# Reshaping a minibinder for a cupin domain

The target is a eukaryotic cupin type-2 domain-containing protein, possibly a single domain of it. The site spans several strands, their neighbouring loops and a little helix, with both aromatic and charged side chains.

Target sequence: MLRPFQSRPLATNGHKLREDGSRPRPVPTAALKVEKWDERRDGSLSKASVAEKLRKQGYTTNFYTFNPGTVFPDHSHQCHKKDSIVSGRMLFRMKGEEIVLQPGDMLEVPKGATHYAAVVGADPVVFVDASKK

Starting binder, 63 residues: MTIEEVLEKANFSAFIGENPDGNPIYMYAVKKEDGTYDYYLIEYDKKTGEYSLRKLKSPPDIV

Predicted starting complex, target first:
Amino acid sequence: MLRPFQSRPLATNGHKLREDGSRPRPVPTAALKVEKWDERRDGSLSKASVAEKLRKQGYTTNFYTFNPGTVFPDHSHQCHKKDSIVSGRMLFRMKGEEIVLQPGDMLEVPKGATHYAAVVGADPVVFVDASKK
Amino acid sequence: MTIEEVLEKANFSAFIGENPDGNPIYMYAVKKEDGTYDYYLIEYDKKTGEYSLRKLKSPPDIV
């Protein structure tokens, strides 16, 4: 039997607005903590430079490549994470917000925070998984 | 499950890196009837030219 409905990652930018354009919930200034890459500060973007920046911040890092269509359903961790994109695009949903992480973006995921993630588009995501204990 | 069945049925997958010998490791997730996933690693052994399959005991702690 064919499935009549399929949950798809939202691939739209800036989905922080309701359909009517209003902001239905108070948006705290610290909803999602996304750090941007700045080549003058951080150097040329690469797996090595992303990992080095994260190691200097106290994280243990591992590299992954996620193929198109990869979805991580809602889950959480018992450690603090900093999910970092080297190439490709990845949608994250956490704390009632959605964002598409771009190359160089780093998202802090606090211990215990439930989040969803999915590869967006046709390009693989080169990803640095960073954990701090 | 066989490697062929995992490759056919997987709901998502990822290249997760290389083992110490430089062999690529792929993770595959196959949805069960209860809506949860089984996770498998498929690894190429360059010395033998063969793929191997290992089922994970627990979900990976990534992303």
């Amino acid at each position: 039997m064919l499935r009549p409905f399929q949950s798809r990652p939202l691939a739209t930018n800036g989905h922080k607005l309701r359909e009517d354009g209003s902001r239905p919930r108070p948006v705290p200034t610290a909803a999602l903590k996304v750090e941007k890459w700045d080549e003058r500060r951080d150097g040329s973007l690469s797996k090595a430079s992303v990992a080095e920046k994260l190691r200097k911040q106290g994280y243990t890092t591992n590299f992954y490549t996620f193929n198109p269509g990869t979805v991580f359903p809602d889950h959480s961790h018992q450690c603090h994470k900093k999910d970092s994109i080297v190439s490709g695009r990845m949608l994250f949903r956490m704390k009632g917000e959605e964002i598409v992480l771009q190359p160089g973006d780093m998202l802090e995921v606090p211990k215990g925070a439930t989040h969803y993630a999915a590869v967006v588009g046709a390009d693989p995501v080169v990803f640095v998984d960073a954990s701090k204990k | 499950m066989t490697i062929e069945e995992v490759l056919e049925k997987a709901n998502f997958s990822a290249f997760i890196g290389e083992n110490p010998d430089g062999n690529p490791i792929y993770m595959y997730a196959v949805k069960k009837e209860d809506g949860t996933y089984d996770y498998y690693l498929i690894e190429y052994d360059k010395k033998t030219g063969e793929y191997s399959l290992r089922k994970l005991k627990s979900p990976p702690d990534i992303v």

Every structure and outcome here comes from computation rather than measurement. Each step changes the baseline, the best design so far, and only improvements are carried forward. Changed residues always belong to the binder.

## Step 1: glycine in place of Ala14

Ala14, in the first strand, grazes target Thr65 and Asn67. Could you tell me whether this change improves affinity?

Result: Yes, predicted affinity improves, giving a new baseline. Gly14 brushes target Phe63 and Tyr64, while binder Asn11 and Ser13 gain backbone hydrogen bonds to target Asn67 and Thr65, respectively. Losing the methyl group probably lets the strands pair.

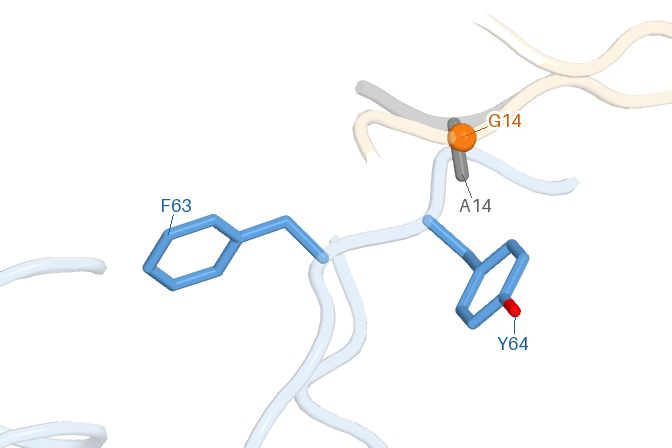
Glycine in place of Ala14 near target Phe63 and Tyr64, with the old side chain gray, the new residue orange and the target blue. Here and below, any dashes link polar atoms that lie close in one sampled model; a bond that most other predictions lack is treated as absent in the text.

## Step 2: arginine in place of Phe15, alanine in place of Ile16, phenylalanine in place of Tyr37

First-strand Phe15 pairs backbones with target Phe63 and rests against it, while Ile16 meets target Tyr64. Third-strand Tyr37 skims target Thr70 and Val71. Judge this variant: does binding drop?

Result: Yes, predicted binding drops, and no reliable pose emerges. Removing two hydrophobic partners of the target's rings may contribute.

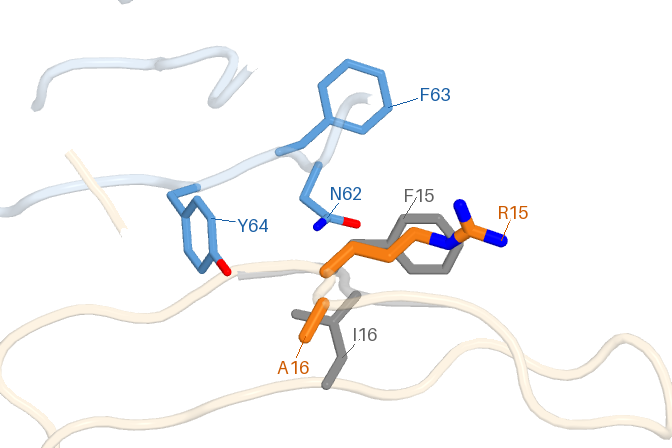
Arginine in place of Phe15 and alanine in place of Ile16, with target Asn62, Phe63 and Tyr64.

## Step 3: asparagine in place of Tyr37, glycine in place of Asp61

Tyr37 touches the target only lightly. Asp61, in the tail, hydrogen-bonds to target His77 and Lys81. What would you expect these changes to do to binding?

Result: Probably weaken it greatly; the model finds no convincing placement. Glycine may cost the tail a polar anchor, though neither change is isolated.

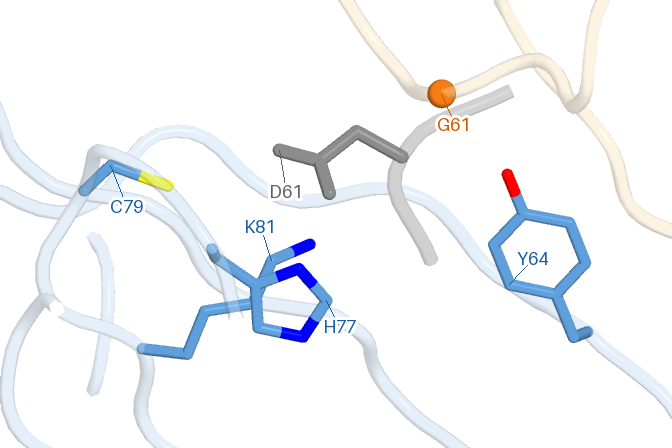
Glycine in place of Asp61, overlaid on the earlier pose near target His77 and Lys81.

## Step 4: tyrosine in place of Phe15, leucine in place of Met27

Phe15 lies against target Phe63, and second-strand Met27 against target Tyr64. Is complex formation favoured or disfavoured?

Result: Favoured in the prediction, so both changes stay. Tyr15 preserves the ring contact and backbone pairing, and Leu27 only grazes Tyr64. Binder Phe12 now reaches target Tyr64 and binder Ile62 regains target Phe66, suggesting a closer hydrophobic fit.

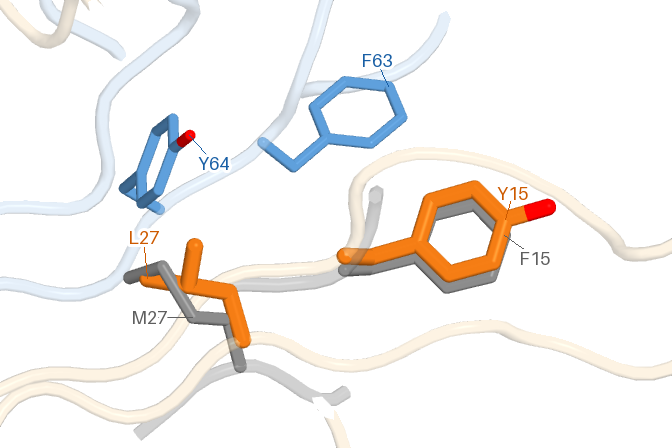
Tyrosine in place of Phe15 and leucine in place of Met27, beside target Phe63 and Tyr64.

## Step 5: alanine in place of Gly14, proline in place of Ile16

Gly14 brushes target Phe63 and Tyr64, and Ile16 sits against target Asn62 and Tyr64. Does this pair reduce affinity?

Result: Yes, predicted affinity falls sharply. Ala14 meets Tyr64, but Pro16 hardly reaches Asn62, and binder Tyr15 loses its hold on Phe63. Both the restored methyl and proline, which lacks an amide hydrogen, could disturb strand pairing.

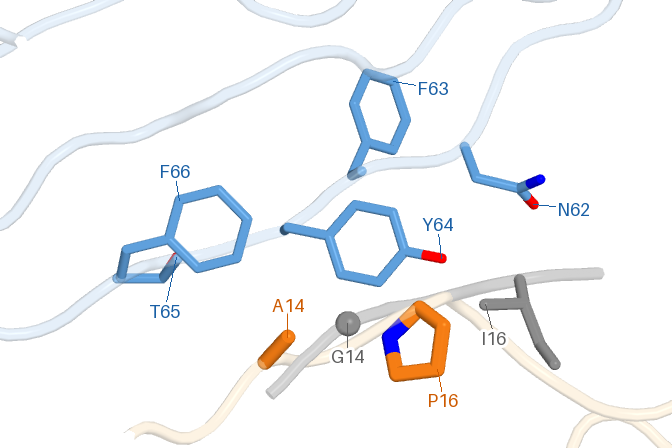
Alanine in place of Gly14 and proline in place of Ile16, along target Asn62 to Phe66.

## Step 6: serine in place of Ile16, aspartate in place of Gly17

Ile16 contacts target Asn62 and Tyr64; Gly17, in the following loop, just reaches Asn62. Keep or toss?

Result: Keep; predicted binding improves. Ser16 hydrogen-bonds to Asn62, and Asp17 forms a salt bridge with target Arg55 while leaning on target Phe63. Binder Tyr15 adds a hydrogen bond to target Lys47. This basic edge appears to welcome polar and acidic partners.

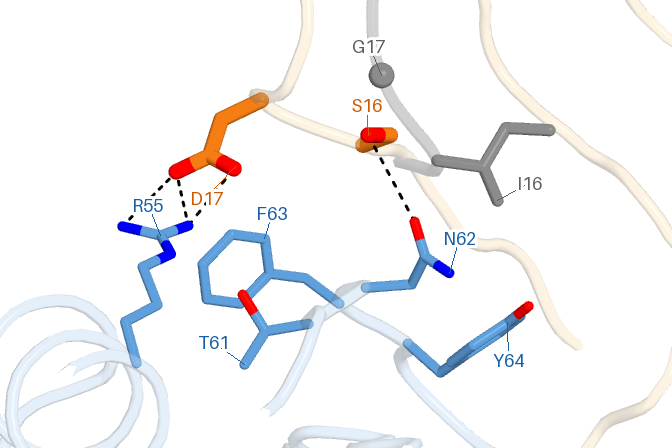
Serine in place of Ile16 and aspartate in place of Gly17, near target Arg55, Asn62 and Phe63.

## Step 7: glycine in place of Ser58

Ser58, in the tail, makes no lasting target contact. Would you tell me whether glycine improves affinity?

Result: No, predicted affinity drops steeply. Gly58 touches nothing steadily either, and binder Ile62 even gains target Asp129. The contacts do not explain the loss; a floppier tail might.

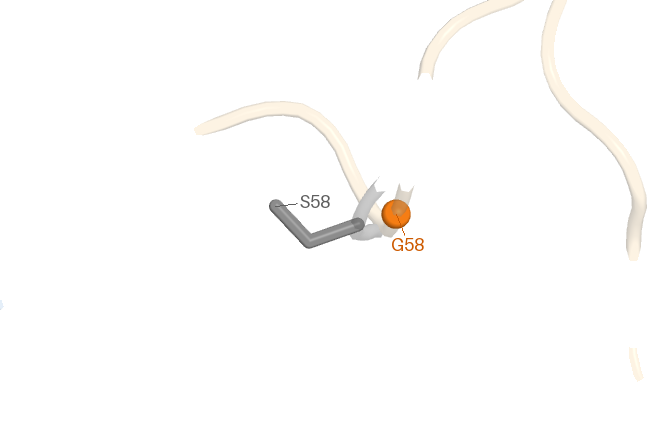
Glycine in place of Ser58, with no target residue close enough to draw.

## Step 8: phenylalanine in place of Tyr39, alanine in place of Ser52

Neither third-strand Tyr39 nor fourth-strand Ser52 touches the target consistently. Judge the variant: does binding drop?

Result: Yes, predicted binding drops heavily. Neither replacement makes steady contact, yet the pose shifts, breaking binder Asn11's bond to target Asn67 and binder Asp17's bridge to target Arg55. The effect seems indirect.

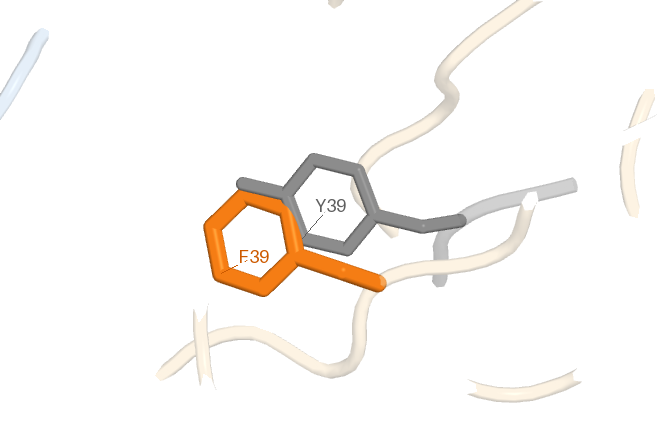
Phenylalanine in place of Tyr39, with no target residue in drawing range.

## Step 9: serine in place of Thr36, valine in place of Pro59

Third-strand Thr36 and tail Pro59 both lack steady target contacts. What, if anything, should happen to binding strength?

Result: It is predicted to weaken. Ser36 stays clear, while Val59 settles against target Phe72, Pro73 and His75. The pose shifts, moving binder Phe12 from target Phe66 and Phe72 to Gly69 and Val71. These contacts leave the decline unexplained.

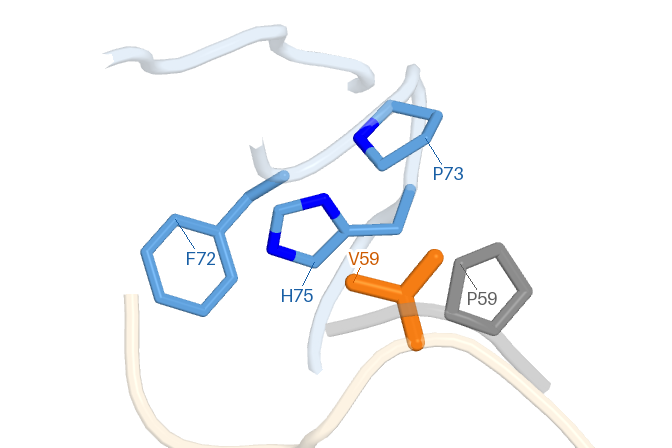
Valine in place of Pro59, by target Phe72, Pro73 and His75.

## Step 10: aspartate in place of Ala10, asparagine in place of Phe12, glycine in place of Asp61

Loop residue Ala10 skims target Asn67. First-strand Phe12 nestles among target Tyr64, Phe66, Thr70 and Phe72, and Asp61 bonds to target His77 and Lys81. Is complex formation favoured or disfavoured?

Result: Strongly disfavoured in the prediction, with no dependable pose. Losing an aromatic contact and a polar anchor together is a plausible cause.

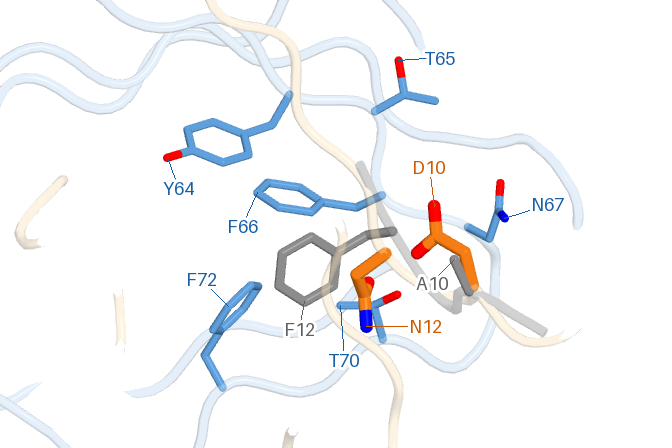
Aspartate in place of Ala10 and asparagine in place of Phe12, overlaid on the earlier pose near target Phe66, Asn67 and Phe72.

## Step 11: tyrosine in place of Ser13, valine in place of Gly14, serine in place of Lys31

Ser13 pairs backbones with target Thr65, Gly14 grazes target Phe63 and Tyr64, and second-strand Lys31 skims target Gly69. Do these changes reduce affinity?

Result: Yes, predicted affinity decreases greatly. Tyr13 bonds to target Asn67, Val14 meets target Phe66, and Ser31 has no steady partner. The pose shifts and binder Phe12 leaves target Phe66 and Phe72, perhaps because the bulkier strand fits poorly.

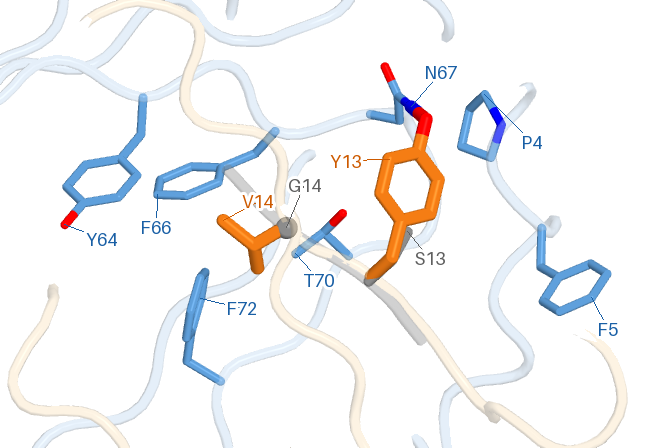
Tyrosine in place of Ser13 and valine in place of Gly14, near target Phe66 and Asn67.

## Step 12: phenylalanine in place of Tyr39, valine in place of Pro59

Neither Tyr39 nor Pro59 has a steady target partner in the baseline. Keep or toss this combination?

Result: Keep; predicted binding improves. Phe39 rests on target Pro73, and Val59 on target Phe72, Pro73 and His75. The pose shifts, pairing binder Ser13 with target Asn67. Each change lost earlier in other company; together they may form one hydrophobic patch around Pro73.

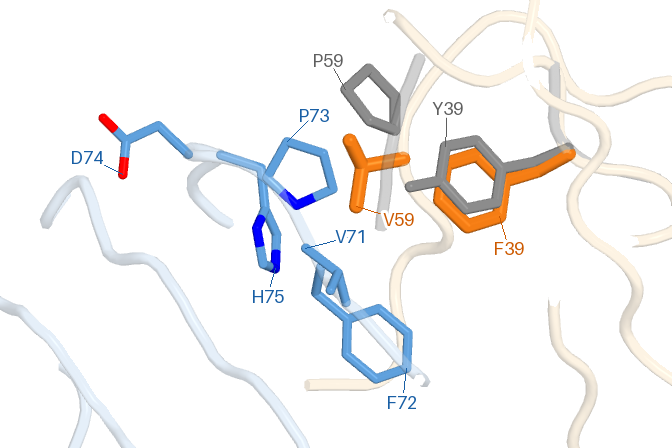
Phenylalanine in place of Tyr39 and valine in place of Pro59, along target Val71 to His75.

## Step 13: isoleucine in place of Phe12, tyrosine in place of Ile62

Phe12 now lies on target Gly69, Thr70 and Val71. Tail residue Ile62 contacts target Tyr64, Phe66 and Asp129. Can you say whether affinity improves?

Result: No, predicted affinity plunges, and the pose is uncertain. Tyrosine may crowd the tail's niche, or the ring at 12 may be missed.

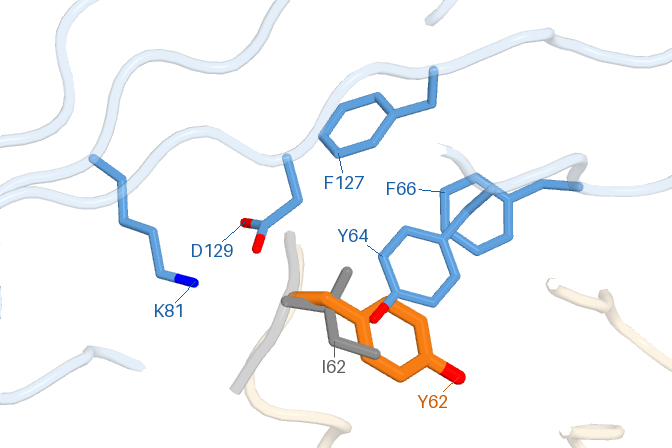
Tyrosine in place of Ile62, among target Tyr64, Phe66, Phe127 and Asp129.

## Step 14: aspartate in place of Asn19, valine in place of Ile25

Loop residue Asn19 touches target Asn62 and hydrogen-bonds to the target's Phe63 backbone. Second-strand Ile25 has no regular contact. Judge this pair: does binding drop?

Result: Yes, predicted binding drops markedly, in a different pose where neither replacement makes steady contact. Aspartate lacks asparagine's side-chain hydrogen-bond donor, which may matter.

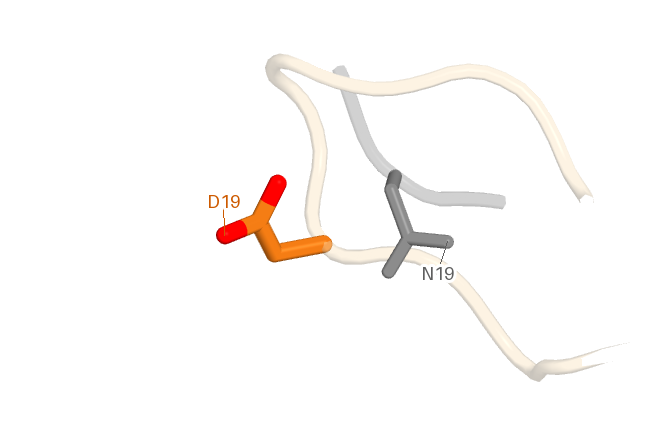
Aspartate in place of Asn19, with no target residue near enough to show.

## Step 15: alanine in place of Asn11, lysine in place of Glu33

First-strand Asn11 and loop residue Glu33 currently lack steady target contacts. What would you expect for binding?

Result: Probably a large weakening. Ala11 gains backbone bonds to target Asn67 and Thr70, while Lys33 stays clear. As the pose shifts, binder Ser13 loses its pairing with Asn67, so the new bonds may merely displace better ones.

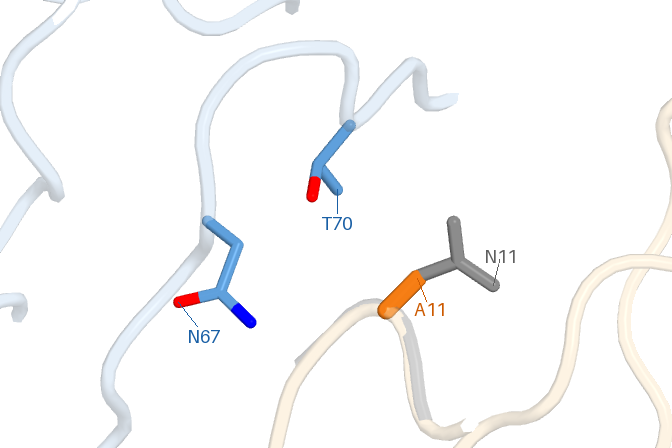
Alanine in place of Asn11, beside target Asn67 and Thr70.

## Step 16: tyrosine in place of Asn11, methionine in place of Tyr15 and Asn19

Asn11 has no steady partner, Tyr15 pairs with and rests on target Thr65, and Asn19 holds target Asn62 and Phe63. Is complex formation favoured or disfavoured?

Result: Heavily disfavoured, the model predicts. Tyr11 grazes target Pro9 and Gly69, Met15 grazes Phe63, and Met19 loses contact. Binder Val59 also slips off target Phe72 and Pro73, suggesting that disrupted strand pairing unsettles the tail.

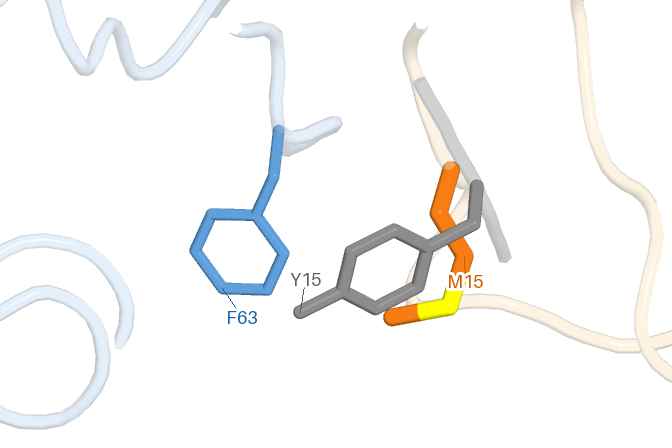
Methionine in place of Tyr15, near target Phe63.

## Step 17: glutamine in place of Lys9, tyrosine in place of Asp17

Helical Lys9 has no steady target contact; Asp17 now forms a salt bridge with target Arg3. Does this pair reduce affinity?

Result: Yes, predicted affinity falls a long way. Gln9 stays clear, and Tyr17 lies against target Ala51, Arg55 and Phe63, hydrogen-bonding to Arg55. The pose shifts and binder Ser13 loses target Asn67. Added packing may not repay the lost charge.

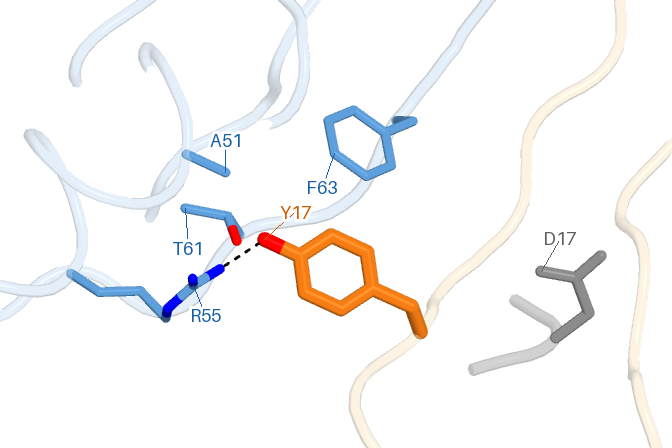
Tyrosine in place of Asp17, by target Ala51, Arg55 and Phe63.

## Step 18: phenylalanine in place of Lys9, histidine in place of Phe12, leucine in place of Ile62

Lys9 lacks a target partner, Phe12 covers target Gly69 to Val71, and Ile62 meets target Tyr64, Phe66 and Asp129. Keep or toss?

Result: Toss; predicted binding worsens greatly, with no trustworthy pose. Histidine's polarity or leucine's different branching could be responsible.

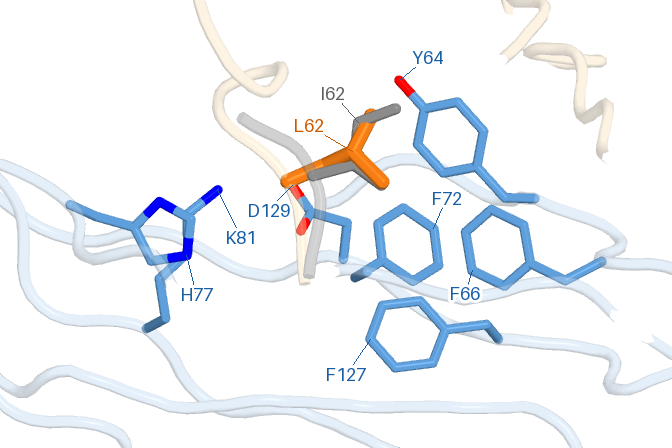
Leucine in place of Ile62, among target Tyr64, Phe66, Phe127 and Asp129.

## Step 19: glutamine in place of Pro24, leucine in place of Val30, valine in place of Asp45

Second-strand Pro24 and Val30 and third-strand Asp45 make no steady target contacts. Please tell me whether these changes improve affinity.

Result: Yes, predicted affinity improves, and all three stay, although none gains a steady contact. Binder Phe12 trades its packing for a backbone bond to target Asn67, binder Ser13 meets target Thr70, and binder Asp17 bridges to target Lys47. A better-supported binder sheet is one possible explanation.

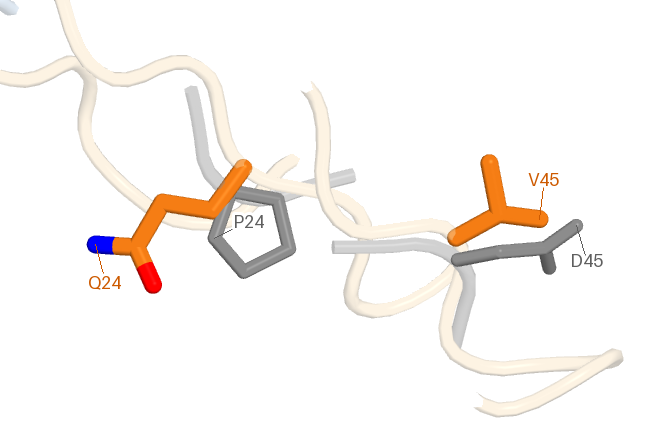
Glutamine in place of Pro24 and valine in place of Asp45, with no target residue close enough to draw.

## What this target wants

The best design combines steps 1, 4, 6, 12 and 19. It is predicted to bind far better than the start, with a confidently modelled interface.

Final binder: MTIEEVLEKANFSGYSDENPDGNQIYLYALKKEDGTYDFYLIEYVKKTGEYSLRKLKSVPDIV

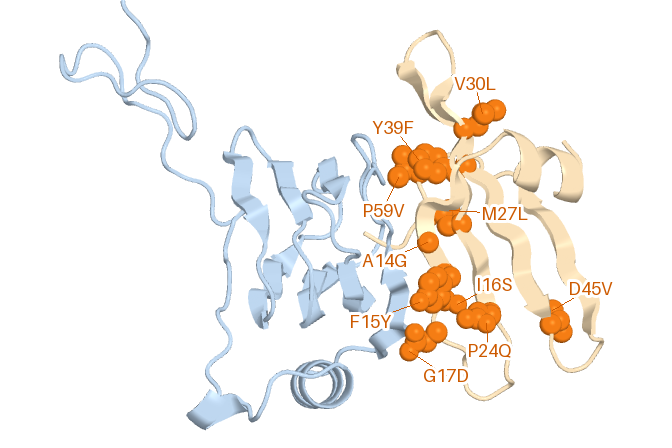
The final complex, with the target pale blue, the binder pale orange and side chains that differ from the start as orange spheres.

The predictions favor a binder strand that pairs with the target backbone: binder Ser13 with Asn67, Tyr15 with Thr65, and Asp17 with Phe63. They favor glycine at 14, a ring at 15, a small polar residue at 16 and an acid at 17, within reach of the target's basic residues.

They also favor hydrophobic cover for target Val71 to His75, supplied by binder Leu27, Tyr37, Phe39, Val59 and Pro60. In the tail, binder Asp61 bonds to target His77 and Lys81, while binder Ile62 and Val63 tuck against target Phe66 and Phe127.

The predictions argue against glycine at binder position 58. They also discourage bulk at 13 and 14, proline at 16, and replacing binder Asn11, Phe12, Asn19, Asp61 or Ile62, although those changes always came with others and cannot be blamed individually.